Nanobody variants against a bacterial IS402-like domain protein

Target, an insertion element IS402-like domain-containing protein: MTRKAYDTDLTDQEWAHLESYFSKHRTYKWSKRELVNATLYITKTGCQWRMLPHDFPPYPTVWSFFRRAKESGLWDTILTELVKKSD

Starting nanobody (VHH): QVQLQESGGGLVQAGGSLRLSCAASGTIVSDNIMGWYRQAPGKEREFVAAILPGGITDYADSVKGRFTISRDNAKNTVYLQMNSLKPEDTAVYYCAVDLFSRRSLSLVYYWGQGTQVTVSS

Predicted starting complex, target first:
Amino acid sequence: MTRKAYDTDLTDQEWAHLESYFSKHRTYKWSKRELVNATLYITKTGCQWRMLPHDFPPYPTVWSFFRRAKESGLWDTILTELVKKSD
Amino acid sequence: QVQLQESGGGLVQAGGSLRLSCAASGTIVSDNIMGWYRQAPGKEREFVAAILPGGITDYADSVKGRFTISRDNAKNTVYLQMNSLKPEDTAVYYCAVDLFSRRSLSLVYYWGQGTQVTVSS
């Protein structure tokens, strides 16, 4: 990944802590870490979905990820783990 | 002010079809993520279908192949074509627009009043 780093990006330590909550399937289209990074960008900056920087996964893909994560409880888990680490 | 008005609900036999409509004002349906959700008595509201500005669609697994979301930009209206209806599809169906919301981190910001769909066996 050669994209610009944003202040909202997960650190390597944060990602390592979160990684176990995601499926271990080898085949996937988009990096799980990048899907979380894009979602954090939107939720922290408040930008409209269509204004997501193009160096992230496409916004329809990020929207679908976020919808599924909220419905499954995964997003609440992610937020809880990130708050624990900021302590 | 965003307003969404659902119509087209009713009573239908299992295996039948219905088409729901959602007339929008105060927002442009082609510019926003538009969606359908449903809520059965005693259950949580669940996602049914969405259509995104580029025409990309997304469906809940339980309705794929049976339901089709579409829109008519000239009428500023979103549709849900429901085929092969099952008793399990019985619910109040809500139209929704997914506008940005910082406070709630919500996928859905505005709802219509809902339209009842009842599928009898």

The site was mostly helical. It combined the target's aromatic Trp49, Tyr59, Trp63 and Phe66 with its basic Arg50, Arg67, Arg68 and Lys70, and included the stretch from Ile42 to Gly46. The starting binder reached it through all three CDRs and framework Phe47. Every binding effect here is a prediction drawn from modeled structures, and nothing was measured.

Residues are numbered sequentially along each chain, without an antibody numbering scheme. All mutations were in the binder, and each variant was compared with the parent sequence, meaning the best design up to that point.

1. Phe100→Tyr added a hydroxyl to a CDR3 ring that lay against target Gly46. Predicted engagement of the target persisted essentially unchanged, and the parent sequence was kept. The tyrosine rested on target Thr43 and Gly46 and hydrogen-bonded to the Thr43 backbone. That bond may only have repaid the cost of taking the hydroxyl out of water.

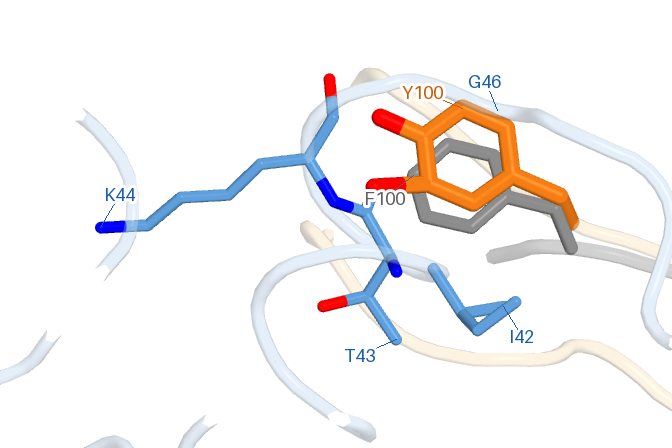
Phe100→Tyr near target Ile42, Thr43, Lys44 and Gly46, with the old binder laid onto the new pose, the old side chain in gray, the new one in orange and target residues in blue. Throughout, dashed lines are the polar contacts of just the one model drawn; the text goes by what most predictions agree on, which may be fewer bonds.

2. Asp98→Ile replaced a CDR3 carboxylate that hydrogen-bonded to target Trp63. The substitution enhanced predicted affinity, and the variant became the parent sequence. Ile98 packed against Trp63, whose hydrogen bond passed to binder Asp58. Binder Phe100 moved from target Gly46 toward Ile42 and Trp49, while binder Phe47 left Trp63. A hydrocarbon probably suited the indole better than a partly buried charge did.

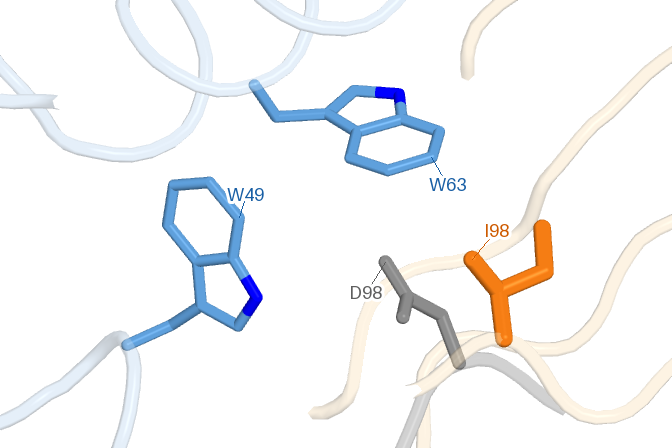
Asp98→Ile with target Trp49 and Trp63.

3. Phe100→Gly removed the CDR3 ring, which now lay against target Ile42, Thr43, Trp49 and Phe66. This mutation was expected to leave affinity intact, and it was not carried forward. Glycine only grazed the surface, and binder Arg102 lost its hydrogen bond to the target Lys44 backbone. New contacts, including a salt bridge from binder Asp31 to target Arg50, may have compensated, but the ring seemed dispensable.

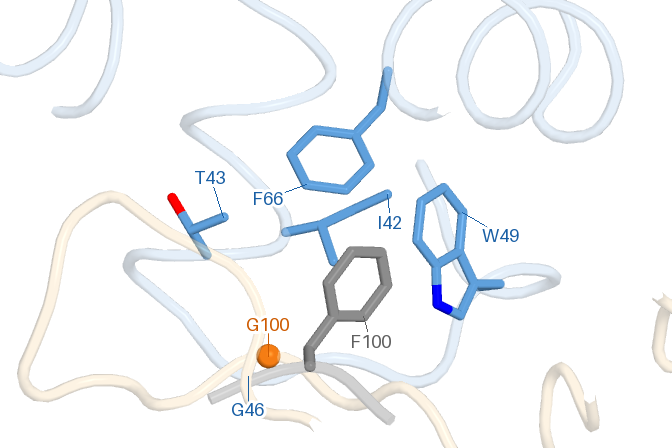
Phe100→Gly with target Ile42, Thr43, Gly46, Trp49 and Phe66.

4. Ser106→Lys altered a CDR3 serine that hydrogen-bonded to target Lys70. The variant was predicted to be strongly affinity-lowering and was dropped. No reliable binding arrangement emerged, so its contacts could not be read. A long, positive side chain would plausibly be both crowded and repelled beside the target's lysine.

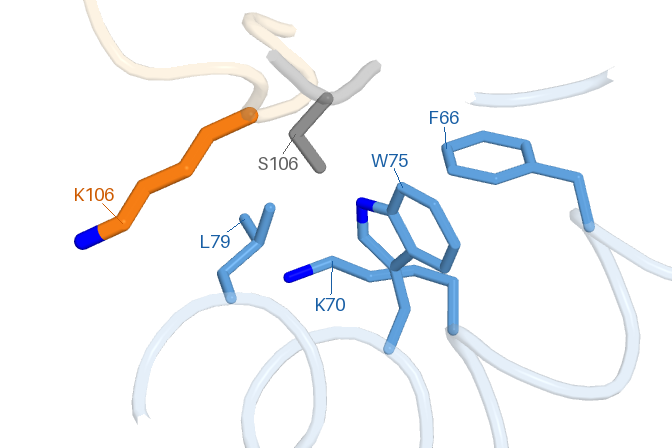
Ser106→Lys with target Phe66, Lys70, Trp75 and Leu79.

5. Ser106→Val exchanged the same hydrogen-bonding partner of target Lys70 for a small hydrophobic residue. Should the binder carry it, the prediction was that affinity would fall sharply, so serine stayed. Again the complex could not be modeled with confidence. Because valine is uncharged, repulsion could not explain both results; the position more likely needed serine's hydroxyl, its small size or both.

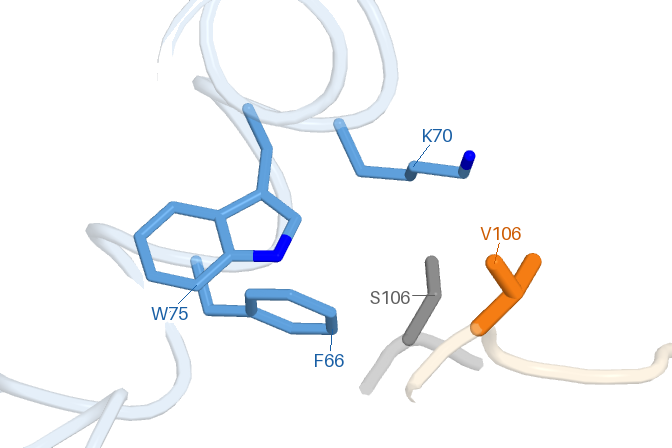
Ser106→Val with target Phe66, Lys70 and Trp75.

6. Gly54→Leu added a side chain where CDR2 only brushed target Tyr59. Modeled engagement of the target remained about level, and the parent sequence stood. Leucine did settle against the tyrosine ring. The contact may have been too peripheral to matter, or offset by the loss of glycine's backbone freedom.

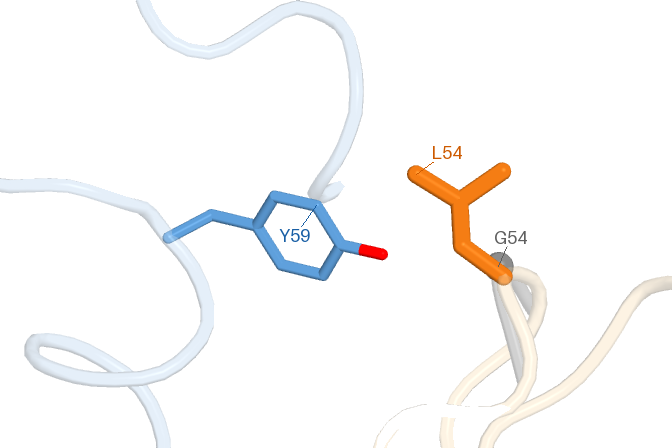
Gly54→Leu with target Tyr59.

7. Ile33→Trp enlarged a CDR1 residue that sat against target Trp49 and Trp63. The substitution reduced predicted affinity and was discarded. The variant had no trustworthy docked structure. Tryptophans can stack well, but the space beside the target's pair was probably too tight for another indole.

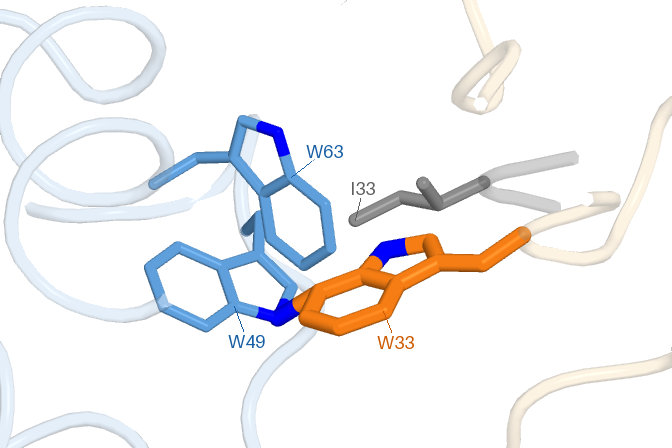
Ile33→Trp with target Trp49 and Trp63.

8. Asp58→Leu changed a CDR2 residue that touched and hydrogen-bonded to target Trp63 and formed a salt bridge with target Arg67. This mutation was expected to lower affinity greatly, and it was not kept. The binder's placement became uncertain. Leucine is close to aspartate in size but can make neither polar interaction, which pointed to the carboxylate as the important feature.

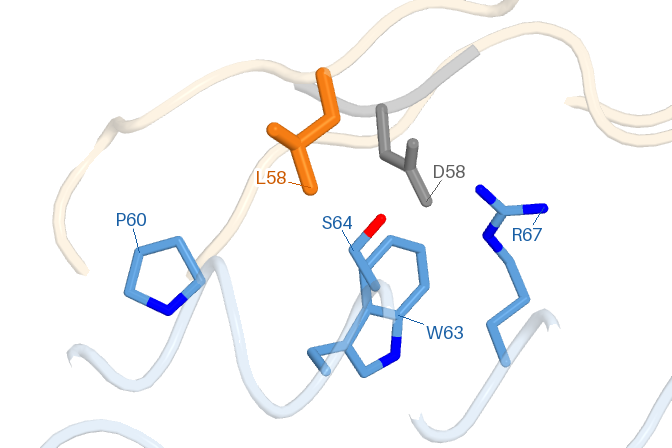
Asp58→Leu with target Pro60, Trp63, Ser64 and Arg67.

9. Asp58→Glu lengthened that CDR2 partner of target Trp63 and Arg67 by a methylene. The variant was predicted to be affinity-enhancing and became the parent sequence, carrying Ile98 with it. Glu58 retained the hydrogen bond and the salt bridge, and also touched and hydrogen-bonded to target Ser64. In the binder's framework, Tyr37 gained a hydrogen bond to target Glu71, while binder Phe100 left target Thr43 and Phe66 for Gly46. The longer reach probably let the carboxylate serve its polar neighbors more fully.

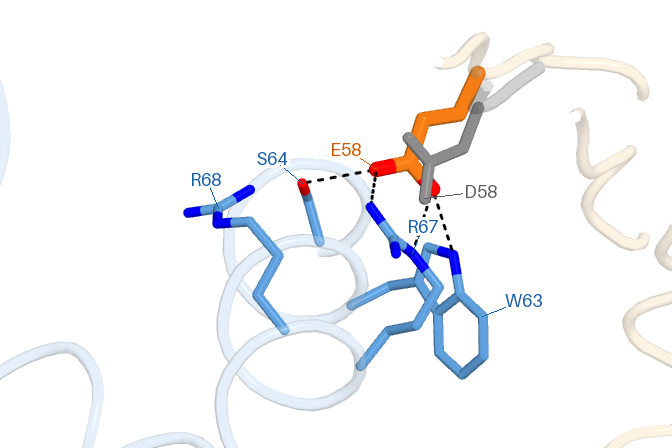
Asp58→Glu with target Trp63, Ser64, Arg67 and Arg68.

10. Glu58→Phe put an aromatic ring in place of the CDR2 carboxylate linked to target Trp63, Ser64 and Arg67. With this mutation, modeled affinity fell, and glutamate was retained. Phe58 lay against target Pro60, Trp63 and Ser64 but made no hydrogen bond or salt bridge, and binder Ile98 and Leu107 lost contact with Trp63. Ring packing apparently made up only part of the loss.

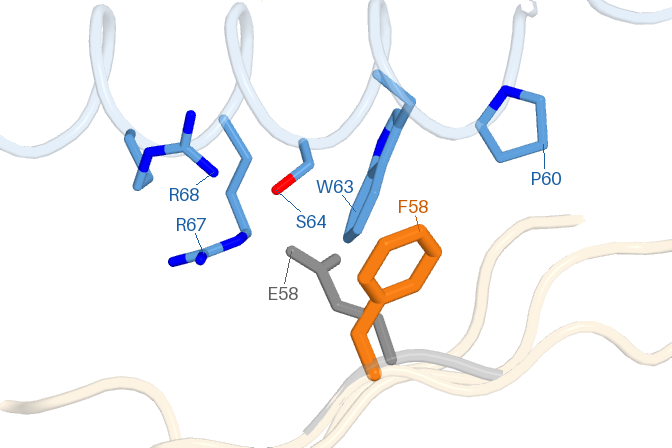
Glu58→Phe with target Pro60, Trp63, Ser64, Arg67 and Arg68.

11. Ser101→Leu changed a CDR3 residue that made only glancing contact with target Thr43. Predicted engagement of the target waned markedly, and the variant was set aside. Leucine found no consistent partner. Binder Arg102 shifted its hydrogen bond from the backbone of target Lys44 to that of Gly46, and binder Ile33 left target Trp49. The serine may have mattered by shaping the loop more than by touching the target.

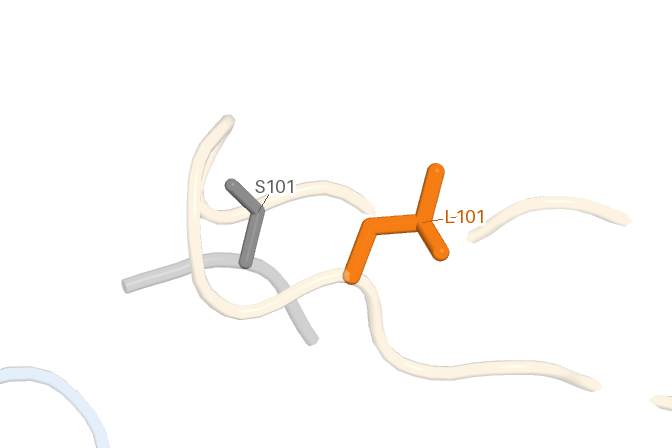
Ser101→Leu, with no target residue close enough to be drawn.

12. Leu107→Trp enlarged a CDR3 residue nestled against target Trp63, Phe66 and Lys70. The substitution greatly reduced predicted affinity, so leucine stayed. The indole reached target Ile42, Thr43, Trp49 and Phe66 and hydrogen-bonded to the Ile42 backbone. However, binder Phe100 lost target Ile42 and Trp49, and binder Arg102 lost its bond to the target Lys44 backbone. The large ring seemed to win its contacts by displacing the rest of the loop.

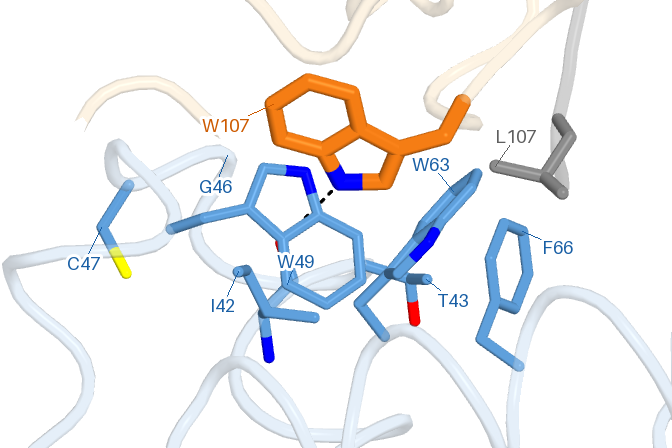
Leu107→Trp with target Ile42, Thr43, Gly46, Cys47, Trp49, Trp63 and Phe66.

13. Glu58→Ile placed a branched hydrocarbon where CDR2 bonded to target Trp63, Ser64 and Arg67. This mutation was expected to lower affinity steeply and was rejected. Modeling gave no dependable complex. Together with the leucine and phenylalanine variants, it suggested that hydrophobic bulk could not stand in for an acid here.

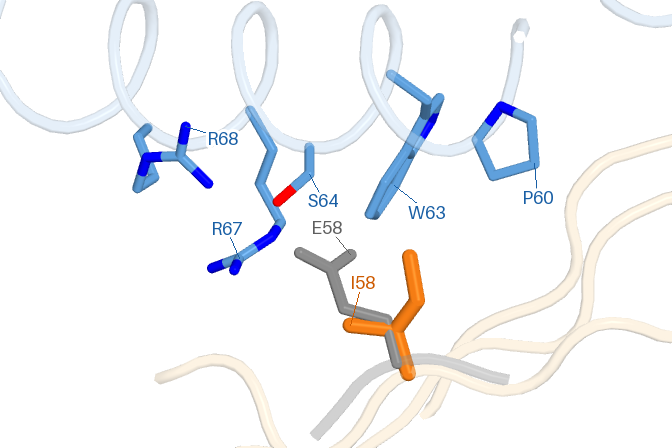
Glu58→Ile with target Pro60, Trp63, Ser64, Arg67 and Arg68.

14. Phe100→Val shrank the CDR3 side chain that rested on target Ile42, Gly46 and Trp49. The variant was predicted to be strongly affinity-enhancing and became the parent sequence, with Glu58 and Ile98 retained. Val100 packed against target Thr43 and Trp49. The contacts alone did not explain so large a gain. A compact branched residue may have filled the space more comfortably than a ring while supplying packing that glycine could not, although tyrosine and glycine had been tested in earlier backgrounds.

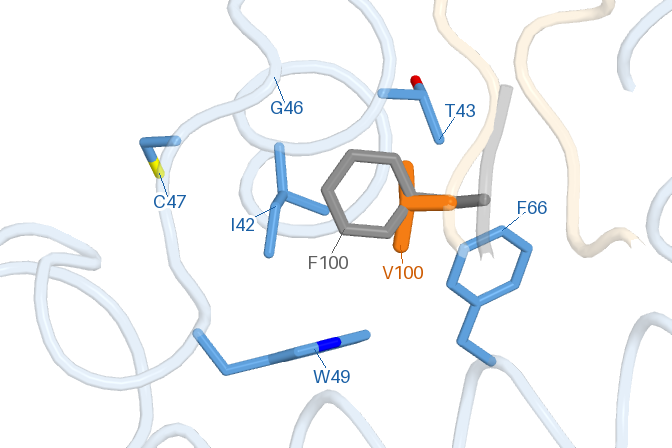
Phe100→Val with target Ile42, Thr43, Gly46, Cys47, Trp49 and Phe66.

15. Ala50→Met extended a CDR2 residue that scarcely reached target Trp63. Should the binder carry it, the prediction was that affinity would hold steady, and alanine was kept. Methionine lay against Trp63, while binder Glu58 lost its hydrogen bond to that residue and gained a salt bridge with target Arg68. These gains and losses may have roughly canceled.

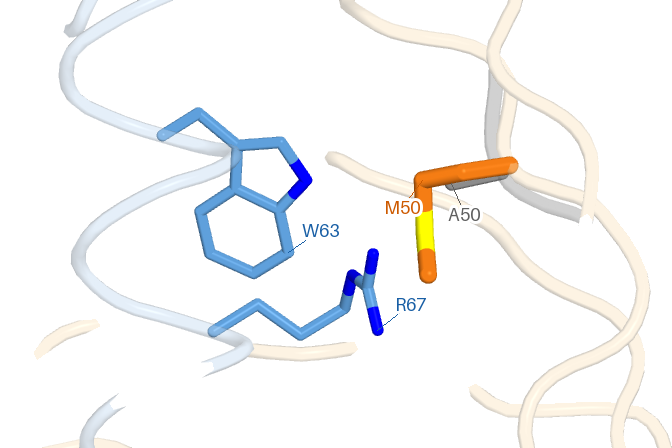
Ala50→Met with target Trp63 and Arg67.

16. Ile33→Val trimmed a methyl group from the CDR1 residue that touched target Trp49 and Trp63. Computed engagement of the target was little changed, and the parent sequence stood. Valine kept Trp63 but no longer reached Trp49. Given the tryptophan variant, this position seemed to tolerate a little less bulk more readily than much more.

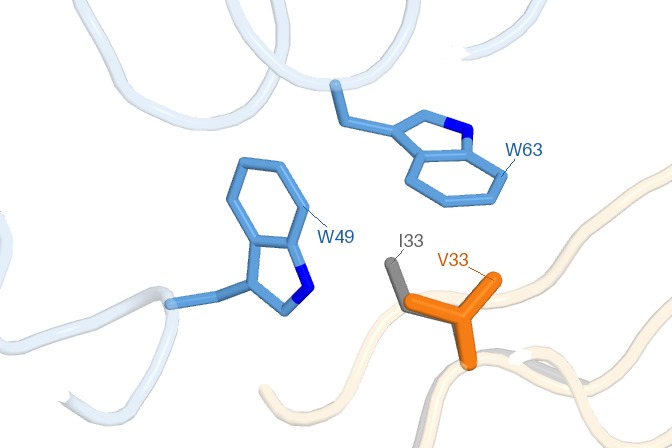
Ile33→Val with target Trp49 and Trp63.

17. Ser101→Pro introduced a rigid residue where CDR3 skimmed target Thr43. The substitution sharply reduced predicted affinity and was not adopted. Proline also hardly met Thr43, and binder Val100 gained target Ile42, but binder Arg102 lost its hold on target Lys44, Thr45 and Gly46. As with leucine, an altered loop shape was the likely cause. The missing Lys44 hydrogen bond was probably not the whole explanation, since Phe100→Gly had lost it without a net penalty.

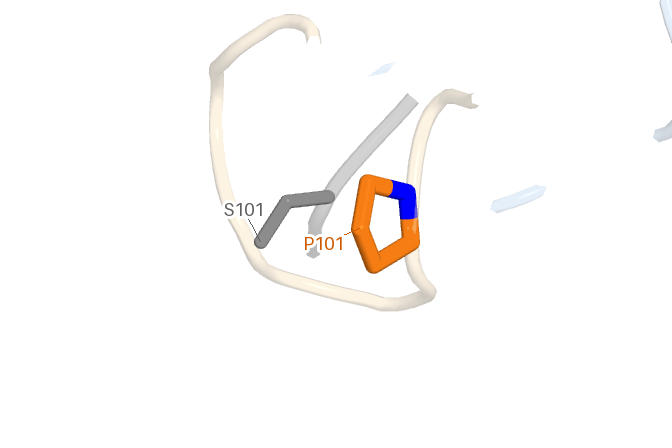
Ser101→Pro, with no target residue near enough to be drawn.

18. Ser104→Arg placed a long, charged side chain at a CDR3 position on the fringe of target Leu79. This mutation was expected to leave affinity much as it was, and serine remained. Arginine made the same marginal contact. It probably pointed into solvent, where its size and charge counted for little.

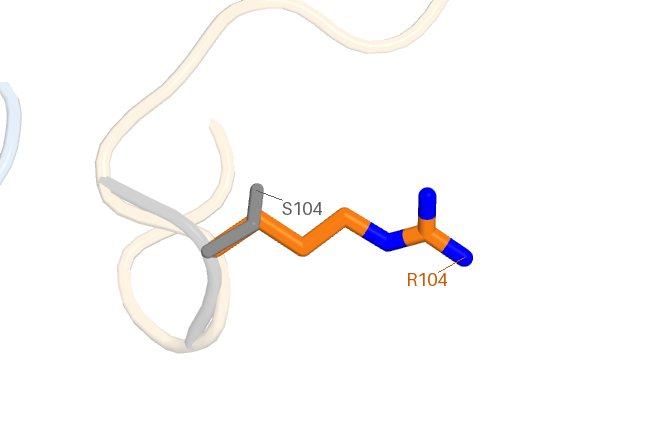
Ser104→Arg, with no target residue within drawing distance.

The best design carried Asp58→Glu + Asp98→Ile + Phe100→Val. Its predicted binding was far better than that of the starting nanobody, and its interface was modeled with confidence.

Final sequence: QVQLQESGGGLVQAGGSLRLSCAASGTIVSDNIMGWYRQAPGKEREFVAAILPGGITEYADSVKGRFTISRDNAKNTVYLQMNSLKPEDTAVYYCAVILVSRRSLSLVYYWGQGTQVTVSS

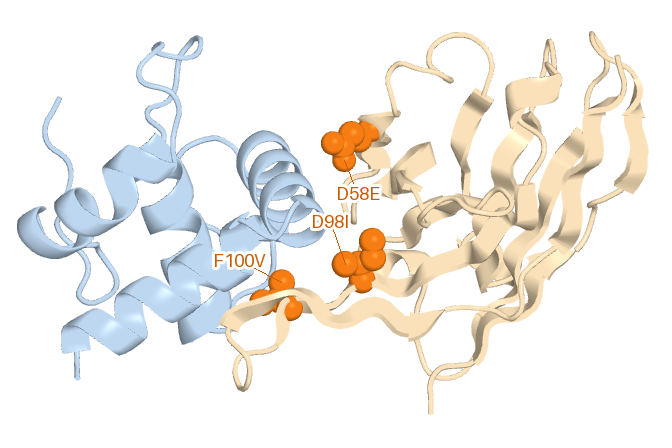
The whole final complex, with the target in pale blue, the binder in pale orange and the side chains that differ from the start as orange spheres.

The predictions favored a binder that covered the target's aromatic patch with modestly sized aliphatic side chains. Binder Ile33, Leu52, Ile98 and Leu107 surrounded target Trp63, and Ile33 and Val100 met target Trp49. Isoleucine was preferred to aspartate at position 98 and valine to phenylalanine at 100, while position 33 accepted either isoleucine or valine.

Around that patch, the predictions favored specific polar partners. Binder position 58 called for an acid, preferably glutamate, to link target Trp63, Ser64 and Arg67, and position 106 favored serine opposite target Lys70. Serine was also preferred at 101, apparently to preserve the loop shape that let binder Arg102 lie along target Lys44 to Gly46. Binder Leu105 contacted target Thr43, Lys44, Trp75 and Leu79, and binder Tyr37 and Tyr109 hydrogen-bonded to target Glu71, though none of these binder residues was varied.

The predictions argued against tryptophan at binder positions 33 and 107, hydrophobic residues at 58, lysine or valine at 106, and leucine or proline at 101. The larger side chains tried at 50, 54 and 104 were tolerated but brought no predicted gain.